# A nanobody against a bacterial adenylate cyclase

The starting design was a 113-residue nanobody directed at a bacterial adenylate cyclase, or possibly one domain of it. Modelling could not place it on the target with any confidence.

Target sequence: MKFLVVDDEKDVEMLFRQKFRKEIRSGAVELEFAFSGQEALDILENTQPPEVMYIFSDINMPGMTGLQLLEKVKEKFPEIQVSMISAYGDTENHDKAMSSGAKEFFIKPIDFNTLRNEVEQMLKEQT

Starting nanobody: DVQLVESGGGLVQPGGSLRLSCAASESISNFNELAWYRQGPGEQRELVAVINSVGNAFYADSVKGRFTISRDNAKNMVYLLMSNLRPEDTAVYYCNRNRYNPWGQGTQVTVSS

Folding the sequences together gives this model.
Amino acid sequence: MKFLVVDDEKDVEMLFRQKFRKEIRSGAVELEFAFSGQEALDILENTQPPEVMYIFSDINMPGMTGLQLLEKVKEKFPEIQVSMISAYGDTENHDKAMSSGAKEFFIKPIDFNTLRNEVEQMLKEQT
Amino acid sequence: DVQLVESGGGLVQPGGSLRLSCAASESISNFNELAWYRQGPGEQRELVAVINSVGNAFYADSVKGRFTISRDNAKNMVYLLMSNLRPEDTAVYYCNRNRYNPWGQGTQVTVSS
Repeated sequence: MKFLVVDDEKDVEMLFRQKFRKEIRSGAVELEFAFSGQEALDILENTQPPEVMYIFSDINMPGMTGLQLLEKVKEKFPEIQVSMISAYGDTENHDKAMSSGAKEFFIKPIDFNTLRNEVEQMLKEQT
Repeated sequence: DVQLVESGGGLVQPGGSLRLSCAASESISNFNELAWYRQGPGEQRELVAVINSVGNAFYADSVKGRFTISRDNAKNMVYLLMSNLRPEDTAVYYCNRNRYNPWGQGTQVTVSS
């Protein structure tokens, strides 16, 4: 299963690769990274159909925000699930994310035990 | 899909208190967020309170300072303690974990003199 992580902070790539090391090694998970909303869209549009099944996107990014990315993804690729990542909790961003079709809303620092359990659940549902 | 069953609603006078409960059919220890929503007559469902896996909570402005969300992972329960209730808090209250989880029946809260 191919996942796309979208965050303008490049340190996030190493963190995710470390946390999912076993799943990547086994071939159960493939992680791809984008460092802007536009880069994420370019990756999704590069294959037809897109191989990406799940997106984890930061909300606060320069240029295209994670909420704007969510709207575009749900319009063009409605079968791709999207979860949002935020530096803080507020009901306005949470409500906007969920009403726009986000699956979940994660607050930093990310609880990788919970995130890994979500990924494992998605892997079970795919088979 | 996790079954979430709401309870604890009822009729209360303005200024009163209620505690809503939400029972999950599976362990909630591995869930990220758990949330309470409400839907008033003829209104869309709106977010009330959220609690994440580490216990951080946030609230809609209309309930901040009056409502408290909590979770008890050992009992597979989520609670909403509502204090200083107002007529505008009248609604069916629902709990949920994410967008793809089915909604329960909800529990009716009516605040009336």

All structures here were computed, and every statement about binding is a prediction drawn from a modelled interface, not a measurement. Residues are numbered sequentially along each chain, without an antibody numbering scheme. Each round was compared with the parent sequence, meaning the best design up to that point.

## CDR1 and the target's strand

Round 1 changed the nanobody's glutamate 33 to asparagine in CDR1 and valine 54 to leucine in CDR2. The pair was predicted to boost binding and became the parent sequence. The nanobody now had a defined position, with its Asn33 hydrogen-bonded to the backbone of target Phe105, in a strand, and its Leu54 resting against target Asp111, in a loop. A neutral amide plausibly suits this strand, which also carries the acidic Glu104, but the two mutations arrived together and neither can be credited alone.

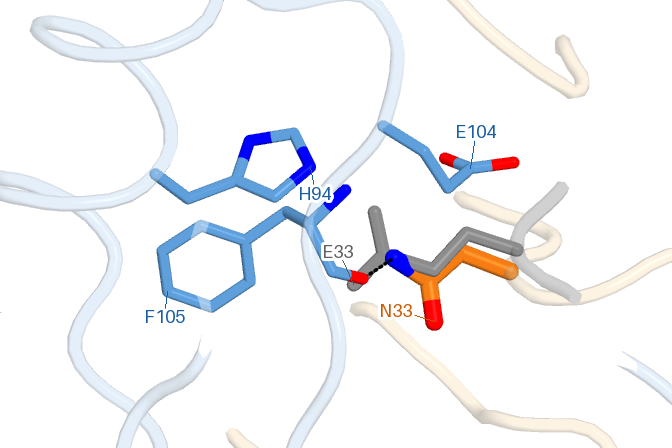
Glutamate 33 to asparagine, with the old side chain in gray, the new one in orange, and target His94, Glu104 and Phe105 in blue. Here and below, any dashes link polar atoms that lie close in one sampled model; some don't hold up in repeat predictions, and the text doesn't count them.

In round 2, asparagine 30 to leucine in CDR1 brought a predicted boost in binding and was kept. The asparagine had made a hydrogen bond to Asn117 on a target helix, and the leucine packed against that same residue. The two side chains are similar in size, so covering the helix with a nonpolar group may have been worth more than the polar link.

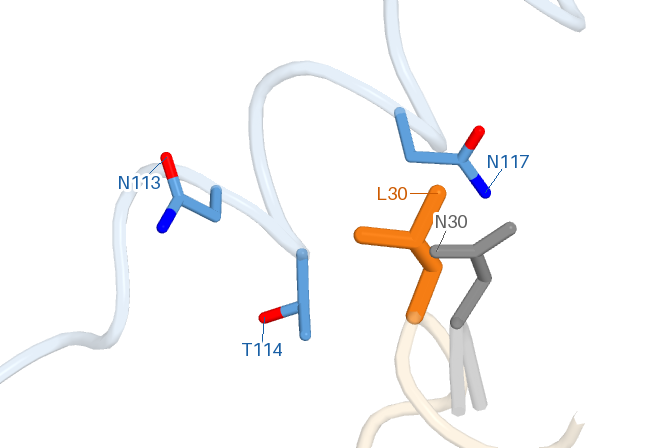
Asparagine 30 to leucine, beside target Asn113, Thr114 and Asn117.

Asparagine 32 to methionine, the CDR1 mutation of round 3, was predicted to diminish binding sharply. The nanobody's Asn32 had hydrogen-bonded to the backbone of target Phe105 while lying against target Phe106. With methionine, no reliable arrangement of the complex emerged, and the parent sequence stayed. Methionine lacks the amide that pairs so readily with backbone groups, which probably cost the nanobody an anchor on the strand.

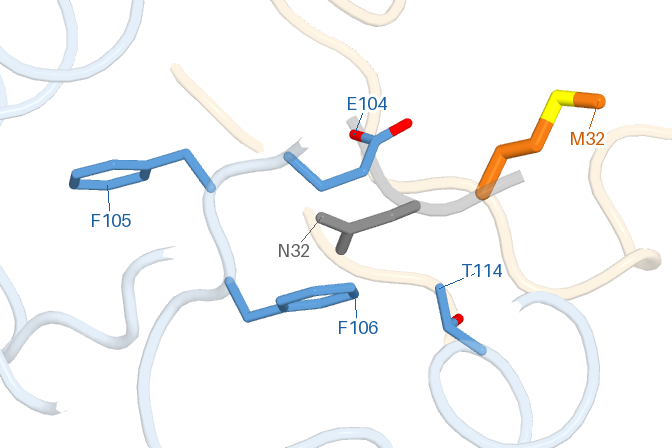
Asparagine 32 to methionine, with target Glu104, Phe105, Phe106 and Thr114.

## CDR2 and the target's loops

Round 4 took phenylalanine 58 to threonine in CDR2, and predicted binding fell steeply. The ring had covered a broad patch of the target: Gly89 and Asp90 in a loop, Thr91 and His94 in a helix, and Phe105 and Ile107 in the strand. The threonine variant could not be docked with confidence and was dropped. A short, branched side chain presumably could not span these parts of the target as a flat ring did.

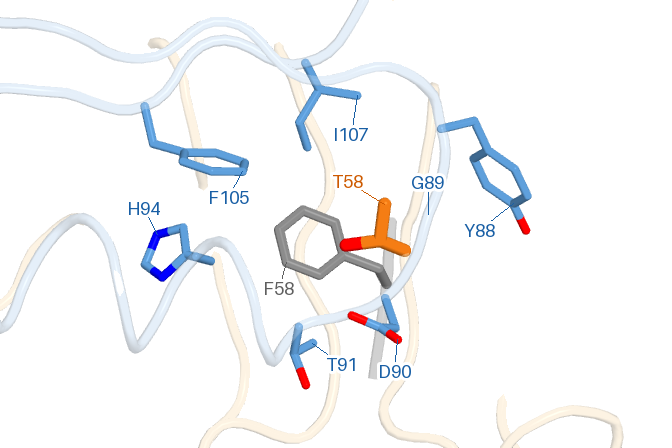
Phenylalanine 58 to threonine, among target Tyr88, Gly89, Asp90, Thr91, His94, Phe105 and Ile107.

For round 5, serine 53 to arginine in CDR2 was predicted to diminish binding greatly, and it was not kept. The serine had formed a hydrogen bond to target Asp111, whereas the arginine variant had no dependable position on the target. Arginine can form a salt bridge with aspartate, but only if its long side chain fits. This site may have had room for little more than a serine.

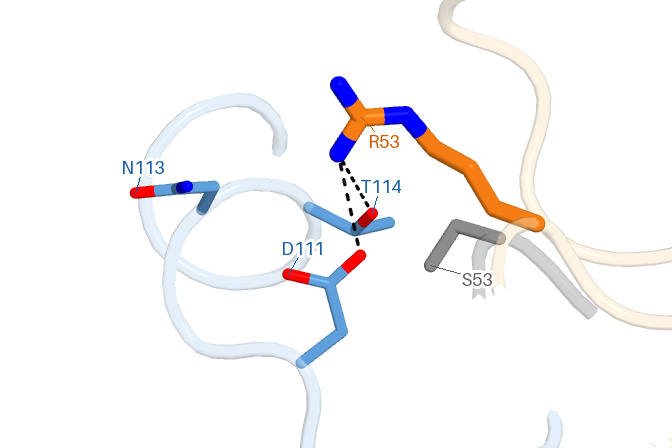
Serine 53 to arginine, near target Asp111, Asn113 and Thr114.

Phenylalanine 58 to leucine in round 6 diminished predicted binding, leaving the parent sequence unchanged. The leucine still packed against target Gly89 and Ile107 and picked up Tyr88, but it missed the target's Asp90, Thr91, His94 and Phe105. Nonpolar character alone was apparently not enough without the ring's reach across to the helix.

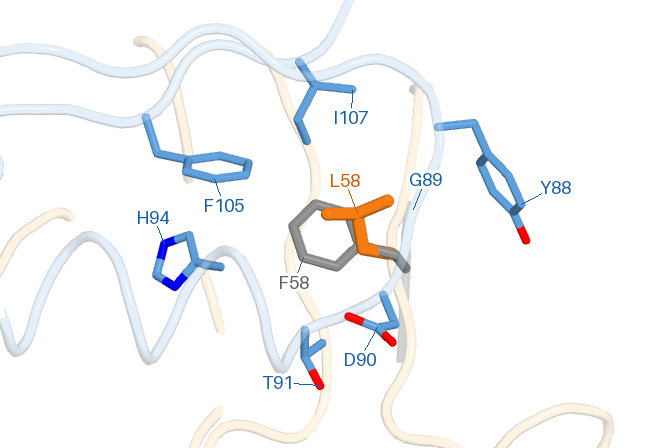
Phenylalanine 58 to leucine, shown with target Tyr88, Gly89, Asp90, Thr91, His94, Phe105 and Ile107.

In round 7, serine 53 to tyrosine was predicted to diminish binding severely and was set aside. The parent sequence's hydrogen bond to target Asp111 gave way to a complex that could not be modelled reliably. Tyrosine keeps a hydroxyl but holds it much farther from the backbone. Together with the arginine result, this suggested that the position needed a small side chain.

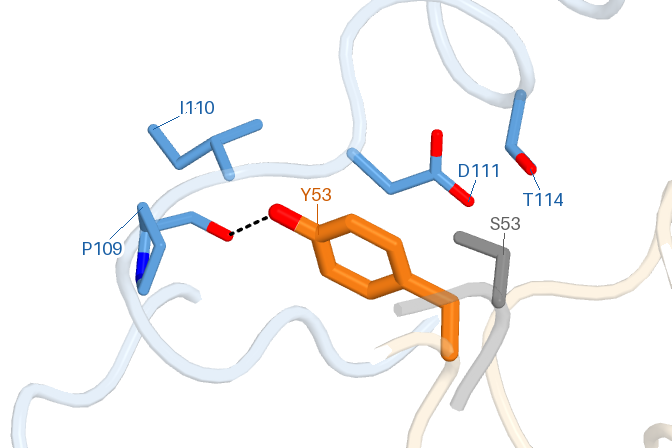
Serine 53 to tyrosine, beside target Pro109, Ile110, Asp111 and Thr114.

Round 8, leucine 54 to histidine, was predicted to diminish binding and was not carried forward. In the parent sequence, the leucine lay against target Pro109 and Asp111. Histidine kept the packing on Asp111 and hydrogen-bonded to the backbone of Pro109 instead. The nanobody's Ser53 also gained packing on Asp111, while its Phe58 lost touch with target Phe105. The new hydrogen bond seemingly did not repay the loss of nonpolar contact with the proline and the strand.

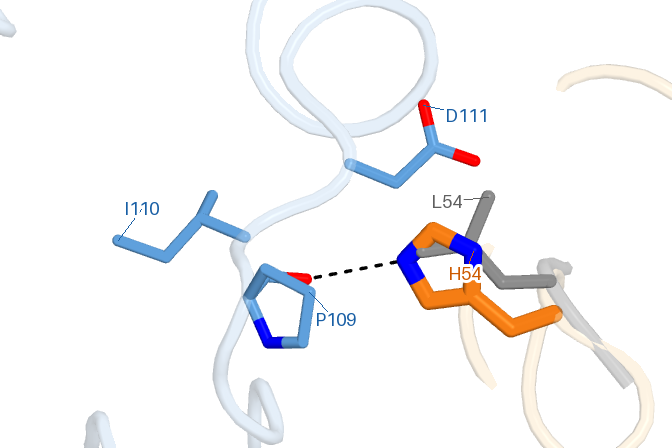
Leucine 54 to histidine, against target Pro109, Ile110 and Asp111.

## The CDR loops between strand and helices

Round 9 combined asparagine 33 to tyrosine in CDR1 with tyrosine 100 to lysine in CDR3. Predicted binding was greatly diminished, and neither mutation was kept. The nanobody's Tyr33 gave up the hydrogen bond to the backbone of target Phe105, packing instead on the target's Phe105 and His94 and hydrogen-bonding to the latter. Its Lys100 traded a backbone hydrogen bond at target Ala102 for one at Lys103, and formed a salt bridge with target Glu104.

Elsewhere, the nanobody's Leu30, Asn32 and Val50 gained packing on target Asn113, Thr114 and Ile107, respectively, while its Leu47 left target Asp95 and its Phe58 left target Phe105. The added contacts did not make a better design. Losing the strand bond at position 33 was a plausible cause, though the two mutations could not be separated.

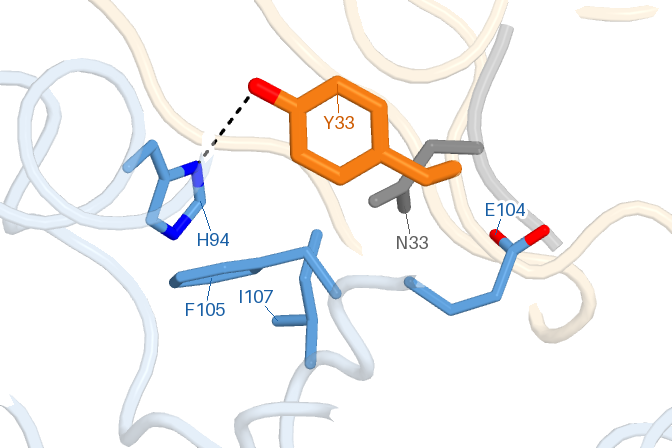
Asparagine 33 to tyrosine, with target His94, Glu104, Phe105 and Ile107.

Leucine 30 to tyrosine was predicted to diminish binding in round 10, so the leucine stayed. Where leucine had packed on target Asn117, the tyrosine only grazed Thr114 and Asn117 of that helix. The nanobody's Leu54 also lost contact with target Pro109. The larger, more rigid side chain probably could not settle against the helix as closely.

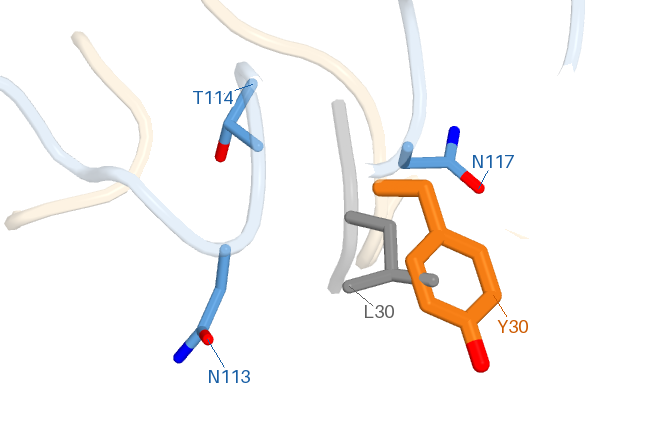
Leucine 30 to tyrosine, beside target Asn113, Thr114 and Asn117.

Round 11 changed asparagine 32 to histidine, with a large predicted loss of binding, and the mutation was discarded. The asparagine had engaged the backbone of target Phe105 and packed on Phe106, but the histidine variant found no trustworthy placement. Histidine can form hydrogen bonds, so this result and the methionine one suggested that the size and geometry of the amide mattered along with its polarity.

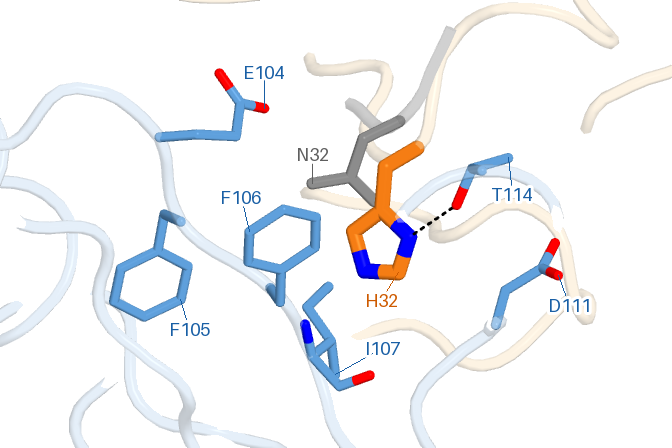
Asparagine 32 to histidine, among target Glu104, Phe105, Phe106, Ile107, Asp111 and Thr114.

In round 12, leucine 54 to alanine in CDR2 was paired with asparagine 98 to tryptophan in CDR3. Together they were predicted to diminish binding heavily, and the parent sequence stood. The leucine had covered target Pro109 and Asp111, and the asparagine had only brushed target Met98. The double mutant could not be positioned with confidence. Alanine may have removed useful packing, tryptophan may have crowded the interface, or both.

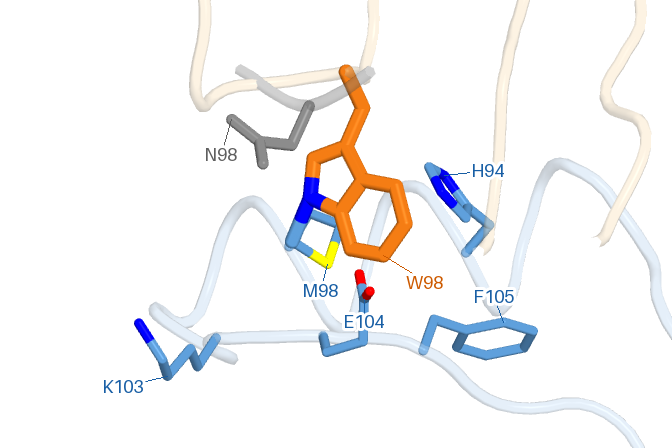
Asparagine 98 to tryptophan, near target His94, Met98, Lys103, Glu104 and Phe105.

Asparagine 33 to threonine, in round 13, was also predicted to diminish binding sharply and was dropped. The asparagine had bonded to the backbone of target Phe105, and without it the model gave no dependable complex. Threonine is polar, but its hydroxyl sits closer to its own backbone and may not have reached the strand. Of the residues tried here, only asparagine was seen to make that bond.

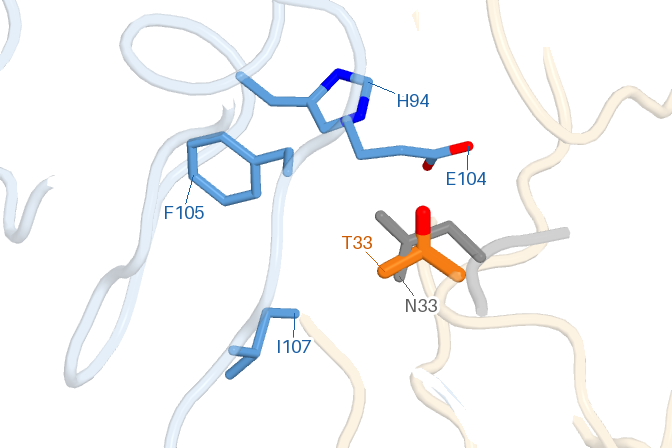
Asparagine 33 to threonine, with target His94, Glu104, Phe105 and Ile107.

Round 14 changed phenylalanine 31 to isoleucine in CDR1, which boosted predicted binding and gave a new parent sequence. Both side chains made only glancing contact with target Thr114, so direct contacts did not explain the gain. The nanobody's neighboring Leu30 did add packing on target Asn113, hinting at an effect on how the loop sat.

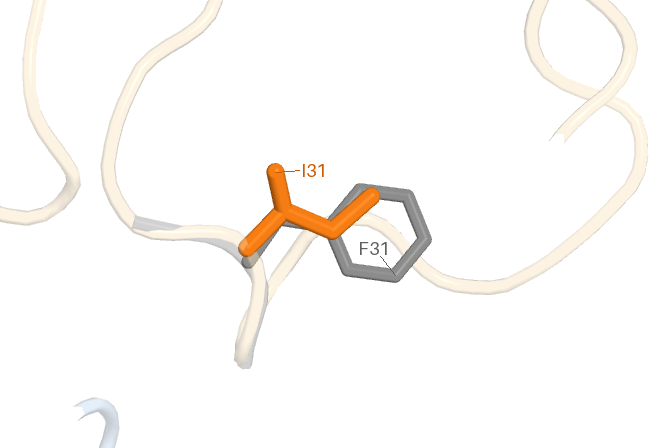
Phenylalanine 31 to isoleucine, with no target residue close enough to be drawn.

## The His94 helix and the rim of the interface

In round 15, tyrosine 100 to glutamate in CDR3 was predicted to boost binding and was carried forward. The tyrosine had packed on target Met98 and hydrogen-bonded to the backbone of the target's Met98 and Ala102, whereas the glutamate made no lasting contact. The nanobody's Asn33 gained a hydrogen bond to target Glu104, and its Val50 gained packing on target His94. However, its Arg99 lost packing on target Met98 and Ser99, and its Asp61 came near the like-charged target Glu92. These mixed changes offered no clear explanation, although removing the ring may have let the nanobody sit better elsewhere.

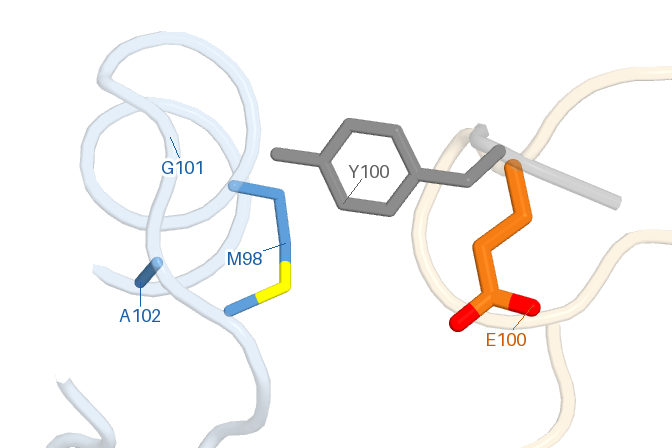
Tyrosine 100 to glutamate, near target Met98, Gly101 and Ala102.

Phenylalanine 58 to tyrosine gave a predicted boost in round 16 and entered the parent sequence. By then the phenylalanine was packing on target Gly89, Asp90, Thr91 and His94. Tyrosine kept all of these, reached target Phe105 and Ile107 again, and hydrogen-bonded to His94. The nanobody's Asn33 and Arg99 also gained packing on target His94 and Asp95, respectively. A ring with a polar tip appeared well matched to this partly polar patch.

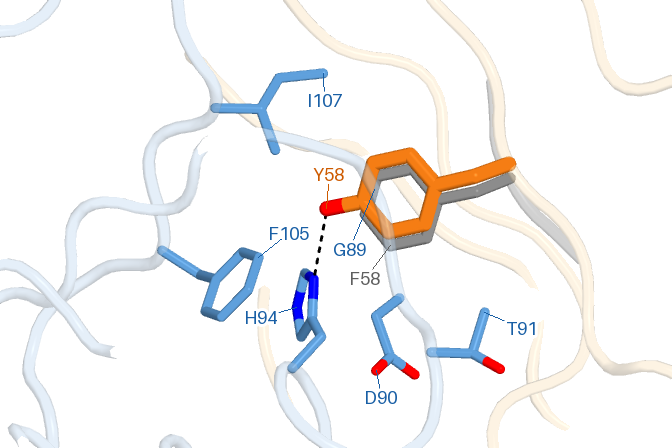
Phenylalanine 58 to tyrosine, among target Gly89, Asp90, Thr91, His94, Phe105 and Ile107.

Round 17, isoleucine 31 to serine, was predicted to diminish binding greatly and was not kept. The isoleucine had scarcely met target Thr114, yet the serine variant could not be placed reliably. Target contacts did not account for this. Since phenylalanine and isoleucine both supported a defined complex, a hydrophobic side chain here may have helped hold CDR1 in shape.

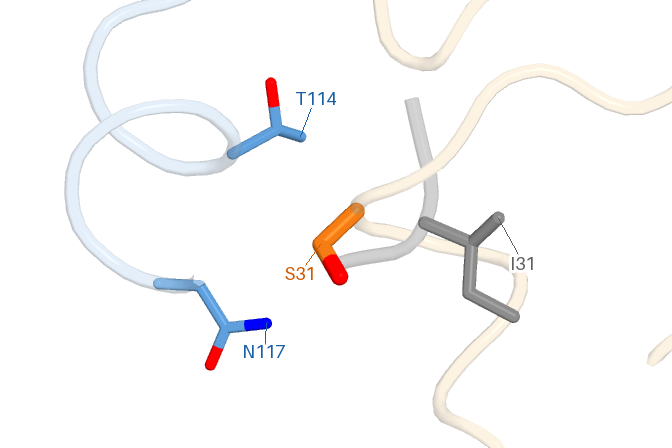
Isoleucine 31 to serine, with the variant laid onto the earlier design's pose near target Thr114 and Asn117.

In round 18, tyrosine 58 to serine diminished predicted binding, and the tyrosine remained. Serine touched only target Gly89, giving up the rest of the patch and the hydrogen bond to target His94. The nanobody's Arg99 gained a hydrogen bond to target Ser99 but lost packing on target Asp95. A hydroxyl without the ring seemed insufficient. The contacts did not explain why threonine had cost more, though it was tried in a different parent sequence.

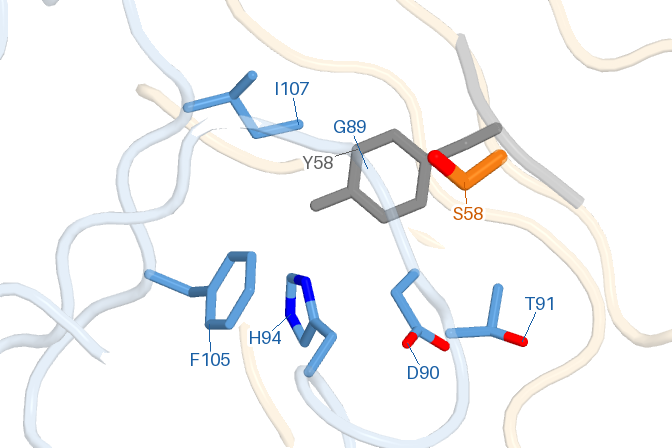
Tyrosine 58 to serine, with target Gly89, Asp90, Thr91, His94, Phe105 and Ile107.

## The whole interface

The best design came from round 16. It carried Leu30, Ile31, Asn33, Leu54, Tyr58 and Glu100, had a confidently modelled interface, and was predicted to bind far better than the starting nanobody.

Final nanobody: DVQLVESGGGLVQPGGSLRLSCAASESISLINNLAWYRQGPGEQRELVAVINSLGNAYYADSVKGRFTISRDNAKNMVYLLMSNLRPEDTAVYYCNRNRENPWGQGTQVTVSS

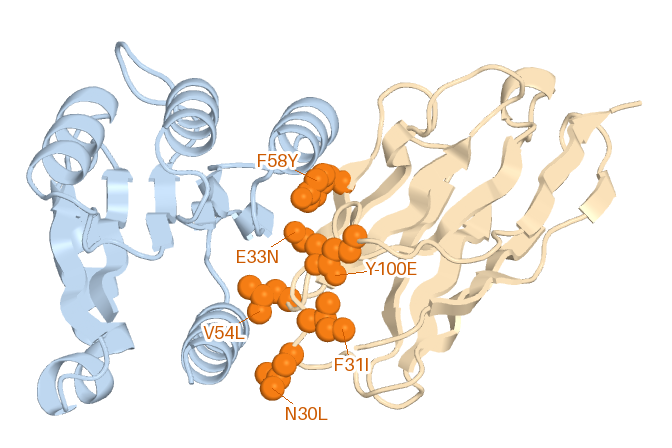
The final complex, with the target in pale blue, the nanobody in pale orange, and side chains that differ from the start as orange spheres.

The predictions favored asparagines at nanobody positions 32 and 33, both bonded to the backbone of target Phe105. They favored an aromatic ring at 58, preferably tyrosine, spanning the target's Gly89 loop, His94 helix and strand. Small, polar Ser53 suited target Asp111, while medium-sized nonpolar leucines at 54 and 30 covered the target's Pro109 loop and Asn117 helix. Position 31 did best with isoleucine, and position 100 did better with glutamate than tyrosine, though neither made much contact.

In the final model, the nanobody's Leu47 and Val50 also packed on the His94 helix, its Asn98 hydrogen-bonded to target His94 and Glu104, and its Arg99 formed a salt bridge with target Asp95. None of these was mutated alone, so their preferences remained open.

The predictions argued against replacing either strand-binding asparagine, putting bulky residues at 53 or tyrosine at 30, using histidine at 54 or serine at 31, and removing the ring at 58. A new hydrogen bond or salt bridge was not by itself a sign of better predicted binding.